Side-chain swaps in a nanobody against a carp cystatin domain protein

The target is a cystatin domain-containing protein from Cyprinus carpio: MIMSRRRRSSSSAQLERQPLLLLLVNLRISRTMGGSNSSTAVMSDWSPVKPVTPEVKRMCLEMKSQVEESAGVNFAVYIPVDFISTNECGINYTYVIKVDVGGETCVHVKIFQAAGGERNVQDTRYPKSNSDPLFPF

The starting binder is a 116-residue nanobody: QVQLQESGGGLVQPGGSLRLSCAASGDIDSIRIVGWYRQSPGKQRELVATIADGGNAYHVYSVKGRFTISRENAKNAWYLQMNSLKPEDTGVYYCHAERGPRSSSWGQGTQVTVSS

This is the structural model for those sequences.
């Protein structure tokens, strides 16, 4: 197992290089050895909460209709503000994003992005207050 | 309805360990997320760790590597193993169960005091 051997979700580039130093996180990366059969995916630790980057904001804005379908509500105000993320070997990202929807109310959105670029909203938590903590779900 | 009862708090020296337990009763199968929160003197209640019904666990930065949230196989209890305790971990620890975004329950809390 590399690195234990059993892991391997690398780096991604990762949006944050902090796993090496700043976050004090333990990463596990596992890959099947060549020809071996199924591999066991290794996910990075979740990032700290950070403001959305331009890329995360754009993704979240593009997914608005799926977010609304999942939450059962159409949002007149829809402003992505913060996020956390994890990945498998630097690919296959999962994001949890806090979106301000006005009135001191938020929707928390879980989005998966595969290495091939496909995206989907996996779940939402709505309504949440602006003060509710953002965490994986 | 879900009711929660915490136990396992107490007085411990710095560097010590405690294990908190949260026992749930009622409509346990409806629980989707369990969290541990704490309220330190002079501060607002803050998240410590969560575990979702799929087993995905999350720990805030200040406790990562020292605390571990887990769920009992029987699915009616959750734990917070707290190692390498520090004085700043002192506070009342609350178990929280969420069945949906507007449907949640809190326990009454258990005191943890880390002091020499």
């Amino acid at each position: 197992m590399i690195m234990s051997r059993r892991r391997r979700s690398s780096s991604s580039a990762q949006l944050e290089r902090q796993p090496l130093l700043l976050l004090l996180v333990n990463l596990r990366i596992s890959r099947t050895m060549g020809g071996s059969n199924s591999s066991t995916a290794v996910m990075s630790d979740w990032s700290p909460v950070k403001p959305v980057t331009p890329e995360v904001k754009r993704m979240c804005l593009e997914m608005k209709s799926q977010v609304e379908e999942s939450a059962g509500v159409n949002f007149a105000v829809y402003i992505p503000v913060d996020f956390i993320s994890t990945n498998e070997c630097g690919i296959n990202y999962t994001y949890v994003i806090k979106v301000d929807v006005g009135g001191e109310t938020c929707v928390h959105v879980k989005i998966f992005q595969a290495a091939g670029g496909e995206r989907n909203v996996q779940d939402t938590r709505y309504p949440k207050s602006n003060s509710d903590p953002l965490f994986p779900f | 309805q879900v009711q929660l009862q915490e136990s396992g708090g107490g007085l411990v020296q710095p560097g010590g360990s405690l294990r908190l337990s949260c026992a749930a009763s009622g409509d346990i199968d409806s629980i989707r997320i369990v969290g541990w929160y704490r309220q330190s003197p002079g501060k607002q209640r803050e998240l410590v760790a969560t575990i979702a019904d799929g087993g995905n666990a999350y720990h805030v930065y200040s406790v990562k590597g020292r605390f571990t949230i887990s769920r009992e196989n029987a699915k009616n209890a959750w734990y917070l193993q707290m190692n390498s305790l520090k004085p700043e971990d002192t506070g009342v620890y609350y178990c929280h169960a969420e069945r949906g975004p507007r449907s949640s329950s809190w326990g009454q809390g258990t005191q943890v005091t880390v002091s020499s």

Numbering is sequential along each chain, with no antibody scheme. Every structure here is a model, and every binding outcome is a prediction drawn from such models, not a measurement.

The site is mostly loop, comprising the target's C-terminal stretch, its D45 and W46, and R125 on a strand. Target F135 is surrounded by binder I33, L47, T50 and Y58. Binder E98 forms salt bridges with target R125 and K128, while binder K64 pairs with target D45. Each candidate is built on the running best, initially this starting design.

The model output for Y58Q is severely impaired binding. In CDR2, the tyrosine lies against target W46, F135 and P136, and with glutamine the binder cannot be placed reliably. I infer that this patch of rings needs a broad aromatic face, which a flexible amide cannot supply. The swap is dropped.

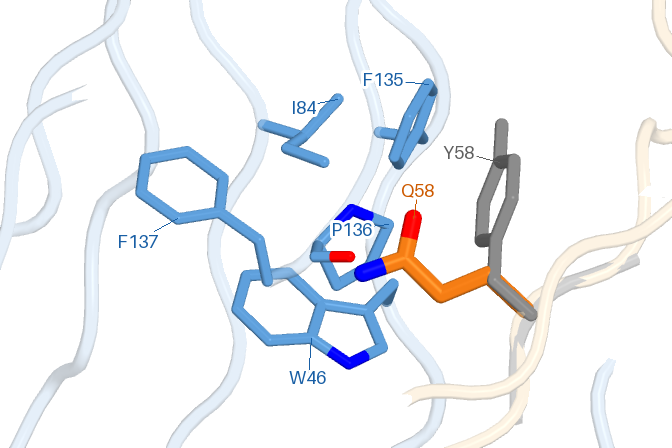
Y58Q is shown near target W46, F135 and P136, with the old side chain gray, the new one orange and target residues blue. Only one of the repeated predictions is pictured each time, with dashes for its possible hydrogen bonds; the text counts only contacts that most of the models share.

For binding to the target, E98D/S103P is predicted to be harmful. Both swaps sit in CDR3, where E98 reaches target R125 and K128 and S103 has no lasting contact. No dependable pose emerges, so either the shorter acid or the stiffer backbone could be responsible. The starting design stays.

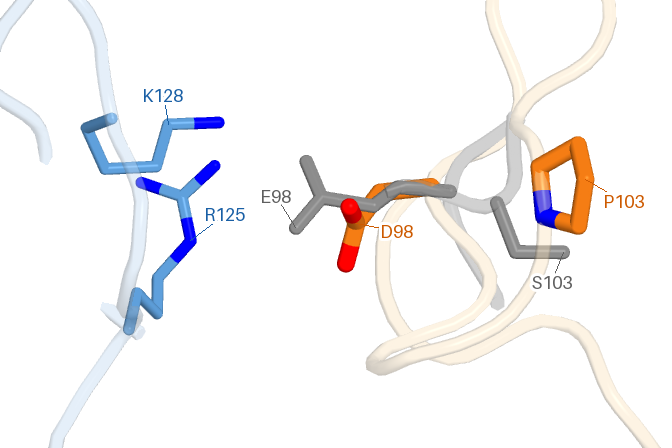
E98D/S103P is shown with target R125 and K128.

As a result of T50S/N56T, predicted affinity falls sharply. In CDR2, T50 rests on target F135, while N56 only grazes target W46 and P136. Serine removes a methyl group beside the phenyl ring, a plausible cost, but the new pose is uncertain and the swaps cannot be separated. Neither is kept.

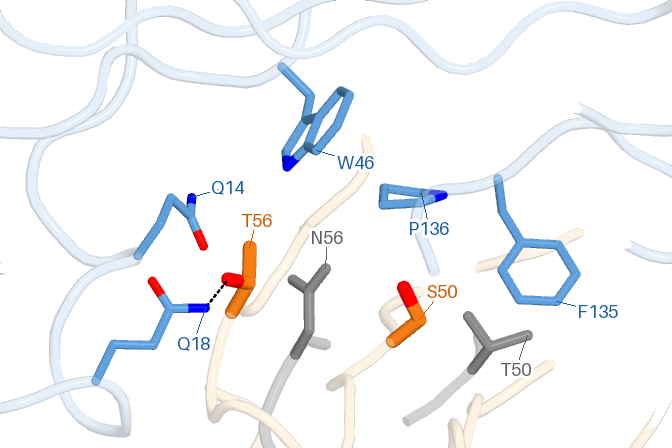
T50S/N56T is shown with target W46, F135 and P136.

The short version for I33A/T50A is that much worse binding is expected. I33, in CDR1, touches target R125 and shares target F135 with binder T50. Trimming both to alanine probably leaves that ring poorly covered, though there is no trustworthy complex to inspect. The pair is discarded.

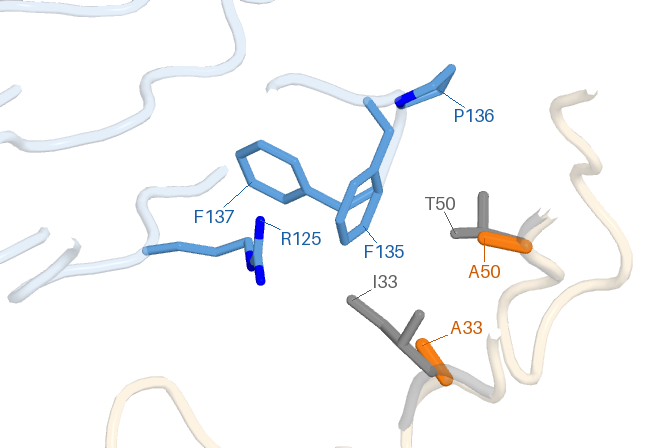
I33A/T50A is shown with target R125 and F135.

For Y58D/R102N, the model gives greatly impaired binding and no settled pose. Aspartate puts a charge where tyrosine met the target's W46, F135 and P136, and asparagine shortens the CDR3 side chain that leaned on target P127. Given Y58Q, losing the ring may be explanation enough. The running best is unchanged.

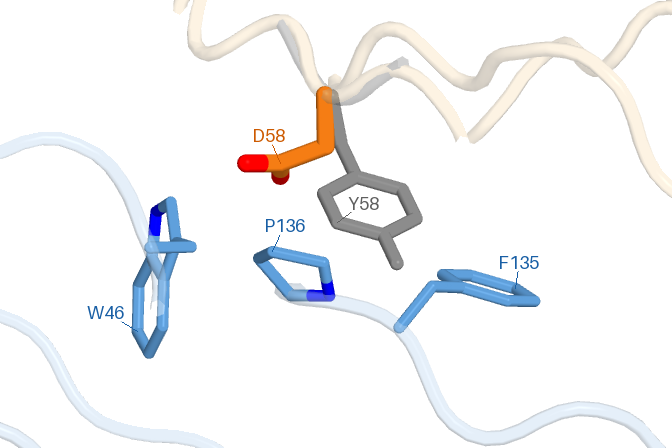
Y58D is shown with target W46, F135 and P136.

T50I alone is very harmful to predicted binding. A more hydrophobic neighbor might seem to suit target F135, which the threonine contacts, yet the model cannot dock this candidate with confidence. Since serine and alanine also appear in losing candidates, I suspect a snug space that suits threonine's size and perhaps its hydroxyl. T50 stays.

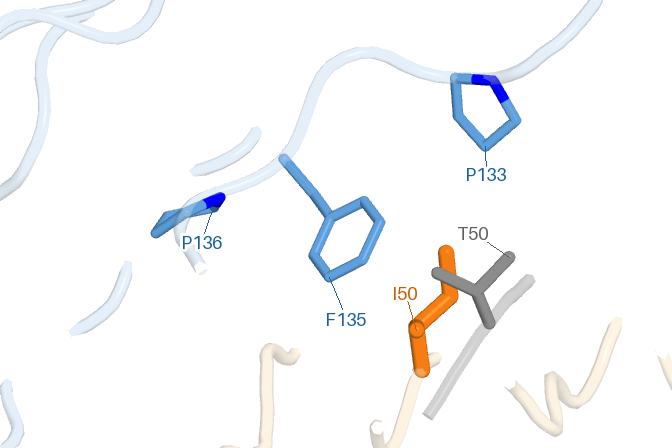
T50I is shown with target P133, F135 and P136.

With Y58E/R102W, computed affinity drops steeply. Glutamate is longer than aspartate but still offers charge to the largely nonpolar patch that tyrosine covered. Without a reliable pose, I cannot say whether tryptophan preserves arginine's contact with target P127. Both swaps are set aside.

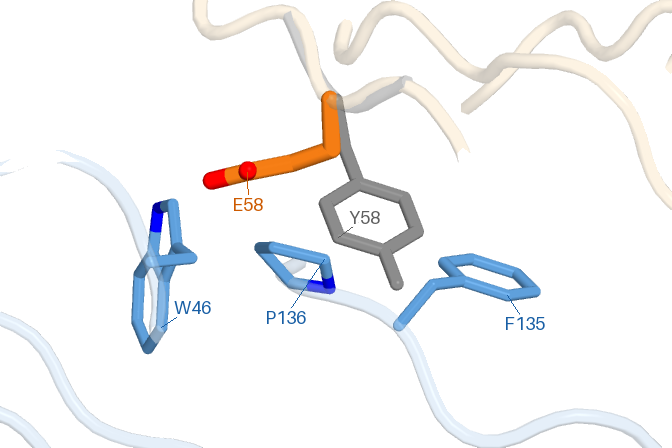
Y58E is shown with target W46, F135 and P136.

In short, I33L/R102K is predicted to bind far worse. Both swaps look conservative, but leucine moves the branch point beside target R125 and F135, and lysine removes the flat guanidinium from the residue touching target P127. Shape may matter as much as chemical class, although the uncertain pose leaves the cause open. The starting design remains.

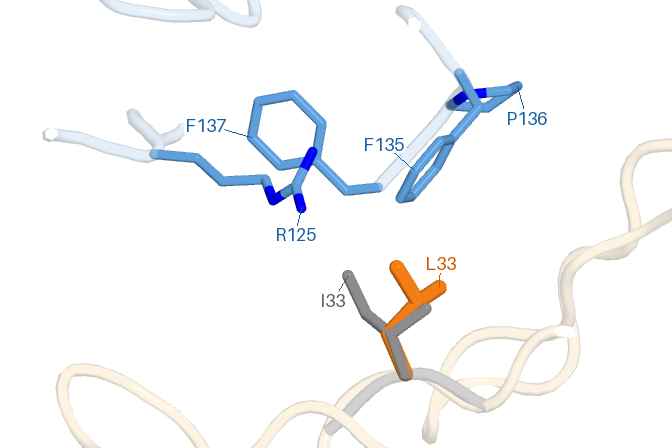
I33L is shown with target R125 and F135.

The model output for E98D/G100P is improved binding, and this becomes the running best. In a shifted pose, D98 keeps the salt bridge to target R125, loses the one to target K128, and nestles against target R125 and F135. P100 also meets target R125, where glycine had no stable contact. Binder I33 gains target F137, and binder R102 hydrogen-bonds to the backbone of target A71. In exchange, binder L47, Y58 and K64 lose packing against target P133, F135 and D45, respectively. Because E98D fared worse alongside S103P, proline at 100 may shape the loop to suit the shorter acid, but neither swap is tested alone.

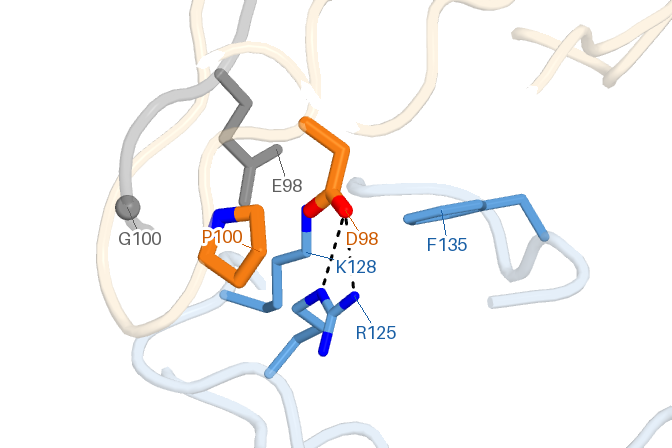
E98D/G100P is shown with target R125, K128 and F135.

For modeled binding, R32V is very harmful and leaves no convincing pose. This CDR1 arginine has no persistent target partner, so the contacts do not explain the loss. It might support the loop carrying binder I33, and it is retained.

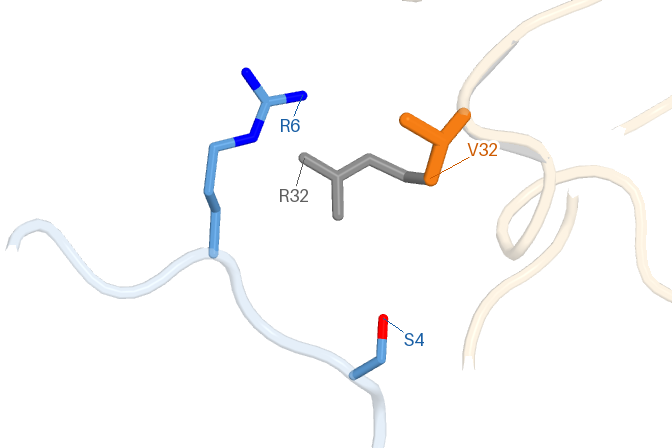
R32V is shown with target S4 and R6.

As a result of Y58Q/P101G, expected affinity decreases greatly, and the binder's placement becomes unreliable. In the running best, Y58 still covers target W46 and P136, whereas P101 in CDR3 only brushes target T124 and Y126. Y58Q was damaging alone, making it the likelier culprit. The pair is not carried forward.

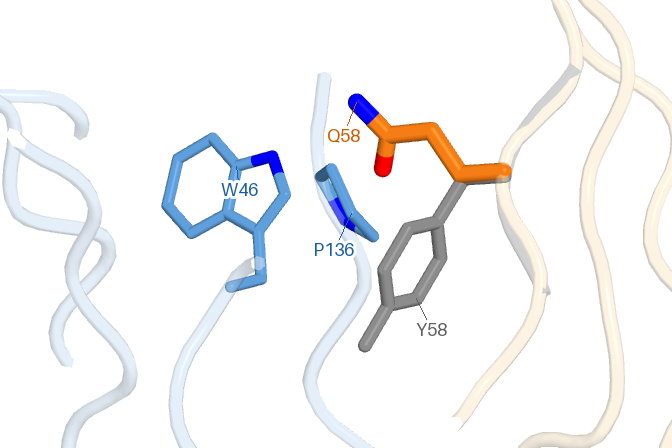
Y58Q is shown with target W46 and P136.

The short version for D98E/P100M is a prediction of much worse binding, with no secure pose. Both original side chains press against target R125. Lengthening the acid while exchanging a rigid ring for flexible methionine plausibly undoes their joint fit. D98 and P100 stay.

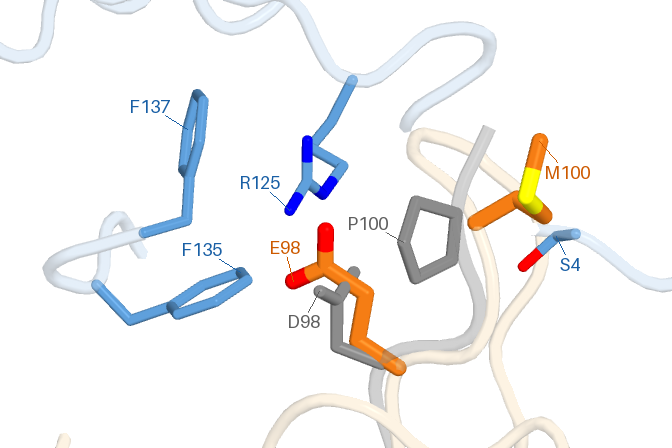
D98E/P100M is shown with target R125, F135 and F137.

For R99I/S103P, the model returns improved binding, and both swaps join the running best. Neither CDR3 position holds a steady contact with the target before or after. Instead, binder S104 gains a hydrogen bond to target K128, while binder R102 loses its bond to target A71. I read this as an indirect effect on loop shape. S103P also appeared in a losing pair, so either its value depends on context or R99I supplies the gain.

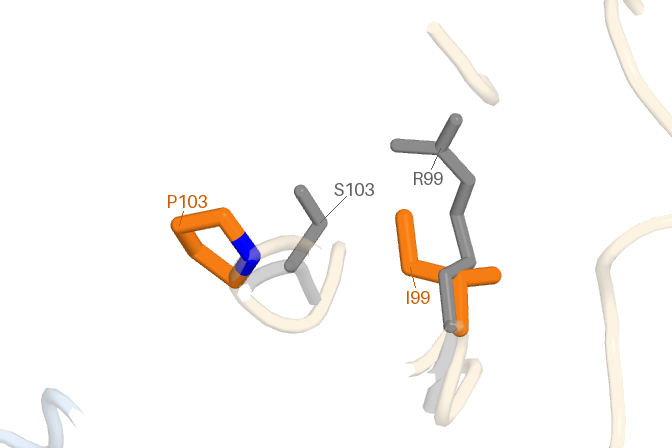
R99I/S103P is shown, with no target residue near enough to draw.

H96W is very harmful to computed binding. The histidine, at the base of CDR3, sits against target F135, and tryptophan does too. However, the pose moves and binder L47 loses that ring, even as binder D98 gains a salt bridge to target K128. The larger indole probably disturbs the fit around target F135 by more than an ion pair can repay. H96 is kept.

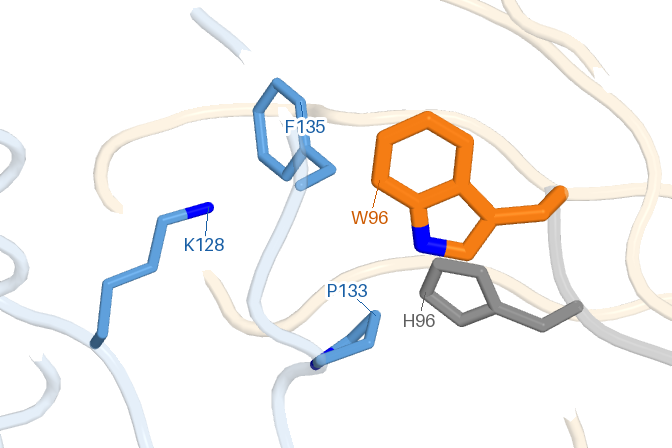
H96W is shown with target K128, P133 and F135.

With D98A/P101L, predicted affinity falls a long way, and no credible pose remains. Alanine cannot form aspartate's salt bridge to target R125 and offers less surface to target F135. That seems the likelier cause, though leucine also adds bulk where proline skimmed target Y126. The running best stands.

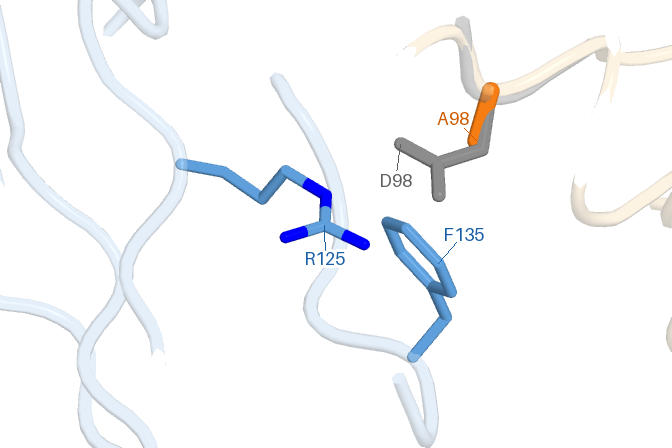
D98A is shown with target R125 and F135.

In brief, P101G is expected to bind much better, and it is adopted. Proline made only glancing contact with target Y126, and glycine just grazes target Y126 and P127. The gains lie further along the binder: P103 settles against target P127, and S104 and framework W106 both hydrogen-bond to target D132. Glycine's backbone freedom presumably lets this stretch lie closer to the target. This also supports blaming Y58Q for the earlier Y58Q/P101G result.

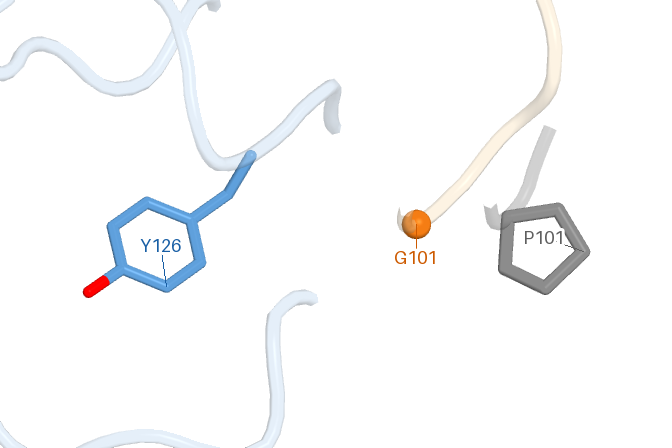
P101G is shown with target Y126.

The best design overall carries E98D/R99I/G100P/P101G/S103P. Its interface is modeled with confidence, and it is predicted to bind far better than the start. Its sequence is: QVQLQESGGGLVQPGGSLRLSCAASGDIDSIRIVGWYRQSPGKQRELVATIADGGNAYHVYSVKGRFTISRENAKNAWYLQMNSLKPEDTGVYYCHADIPGRPSSWGQGTQVTVSS

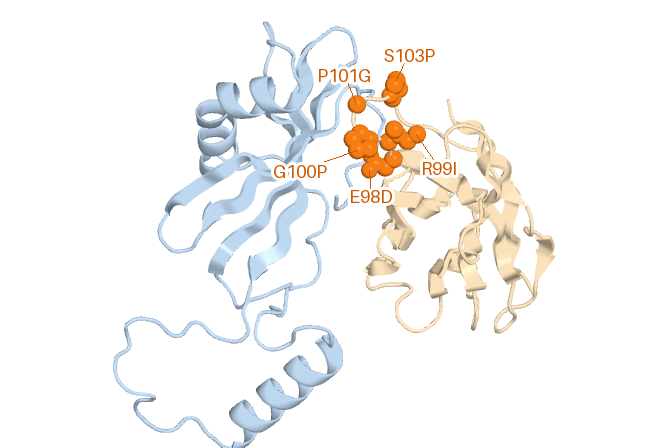
The whole final complex shows the target in pale blue and the binder in pale orange, with side chains that differ from the start as orange spheres.

For this target, the predictions favor a closely fitted surround for its F135, built from binder I33, L47, H96 and D98, with threonine retained at binder position 50. They favor the aromatic Y58 against target W46 and P136, and a short acid at 98 together with proline at 100 against target R125. At the edges, binder K64 supplies a positive charge for target D45, and binder Y37 and W106 offer aromatic surfaces to target P133. In CDR3, a flexible glycine at 101, in the company of I99 and P103, appears to let binder S104 hydrogen-bond to target K128 and D132, and binder W106 to target D132.

The predictions argue against an amide or acid at binder position 58, extra bulk at 50 or 96, and valine in place of R32. Shrinking T50, reshaping I33 and removing the acid at 98 also look unfavorable, though that evidence comes only from paired swaps. Every predicted gain comes from adjusting CDR3 while the binder's other side chains stay as they are.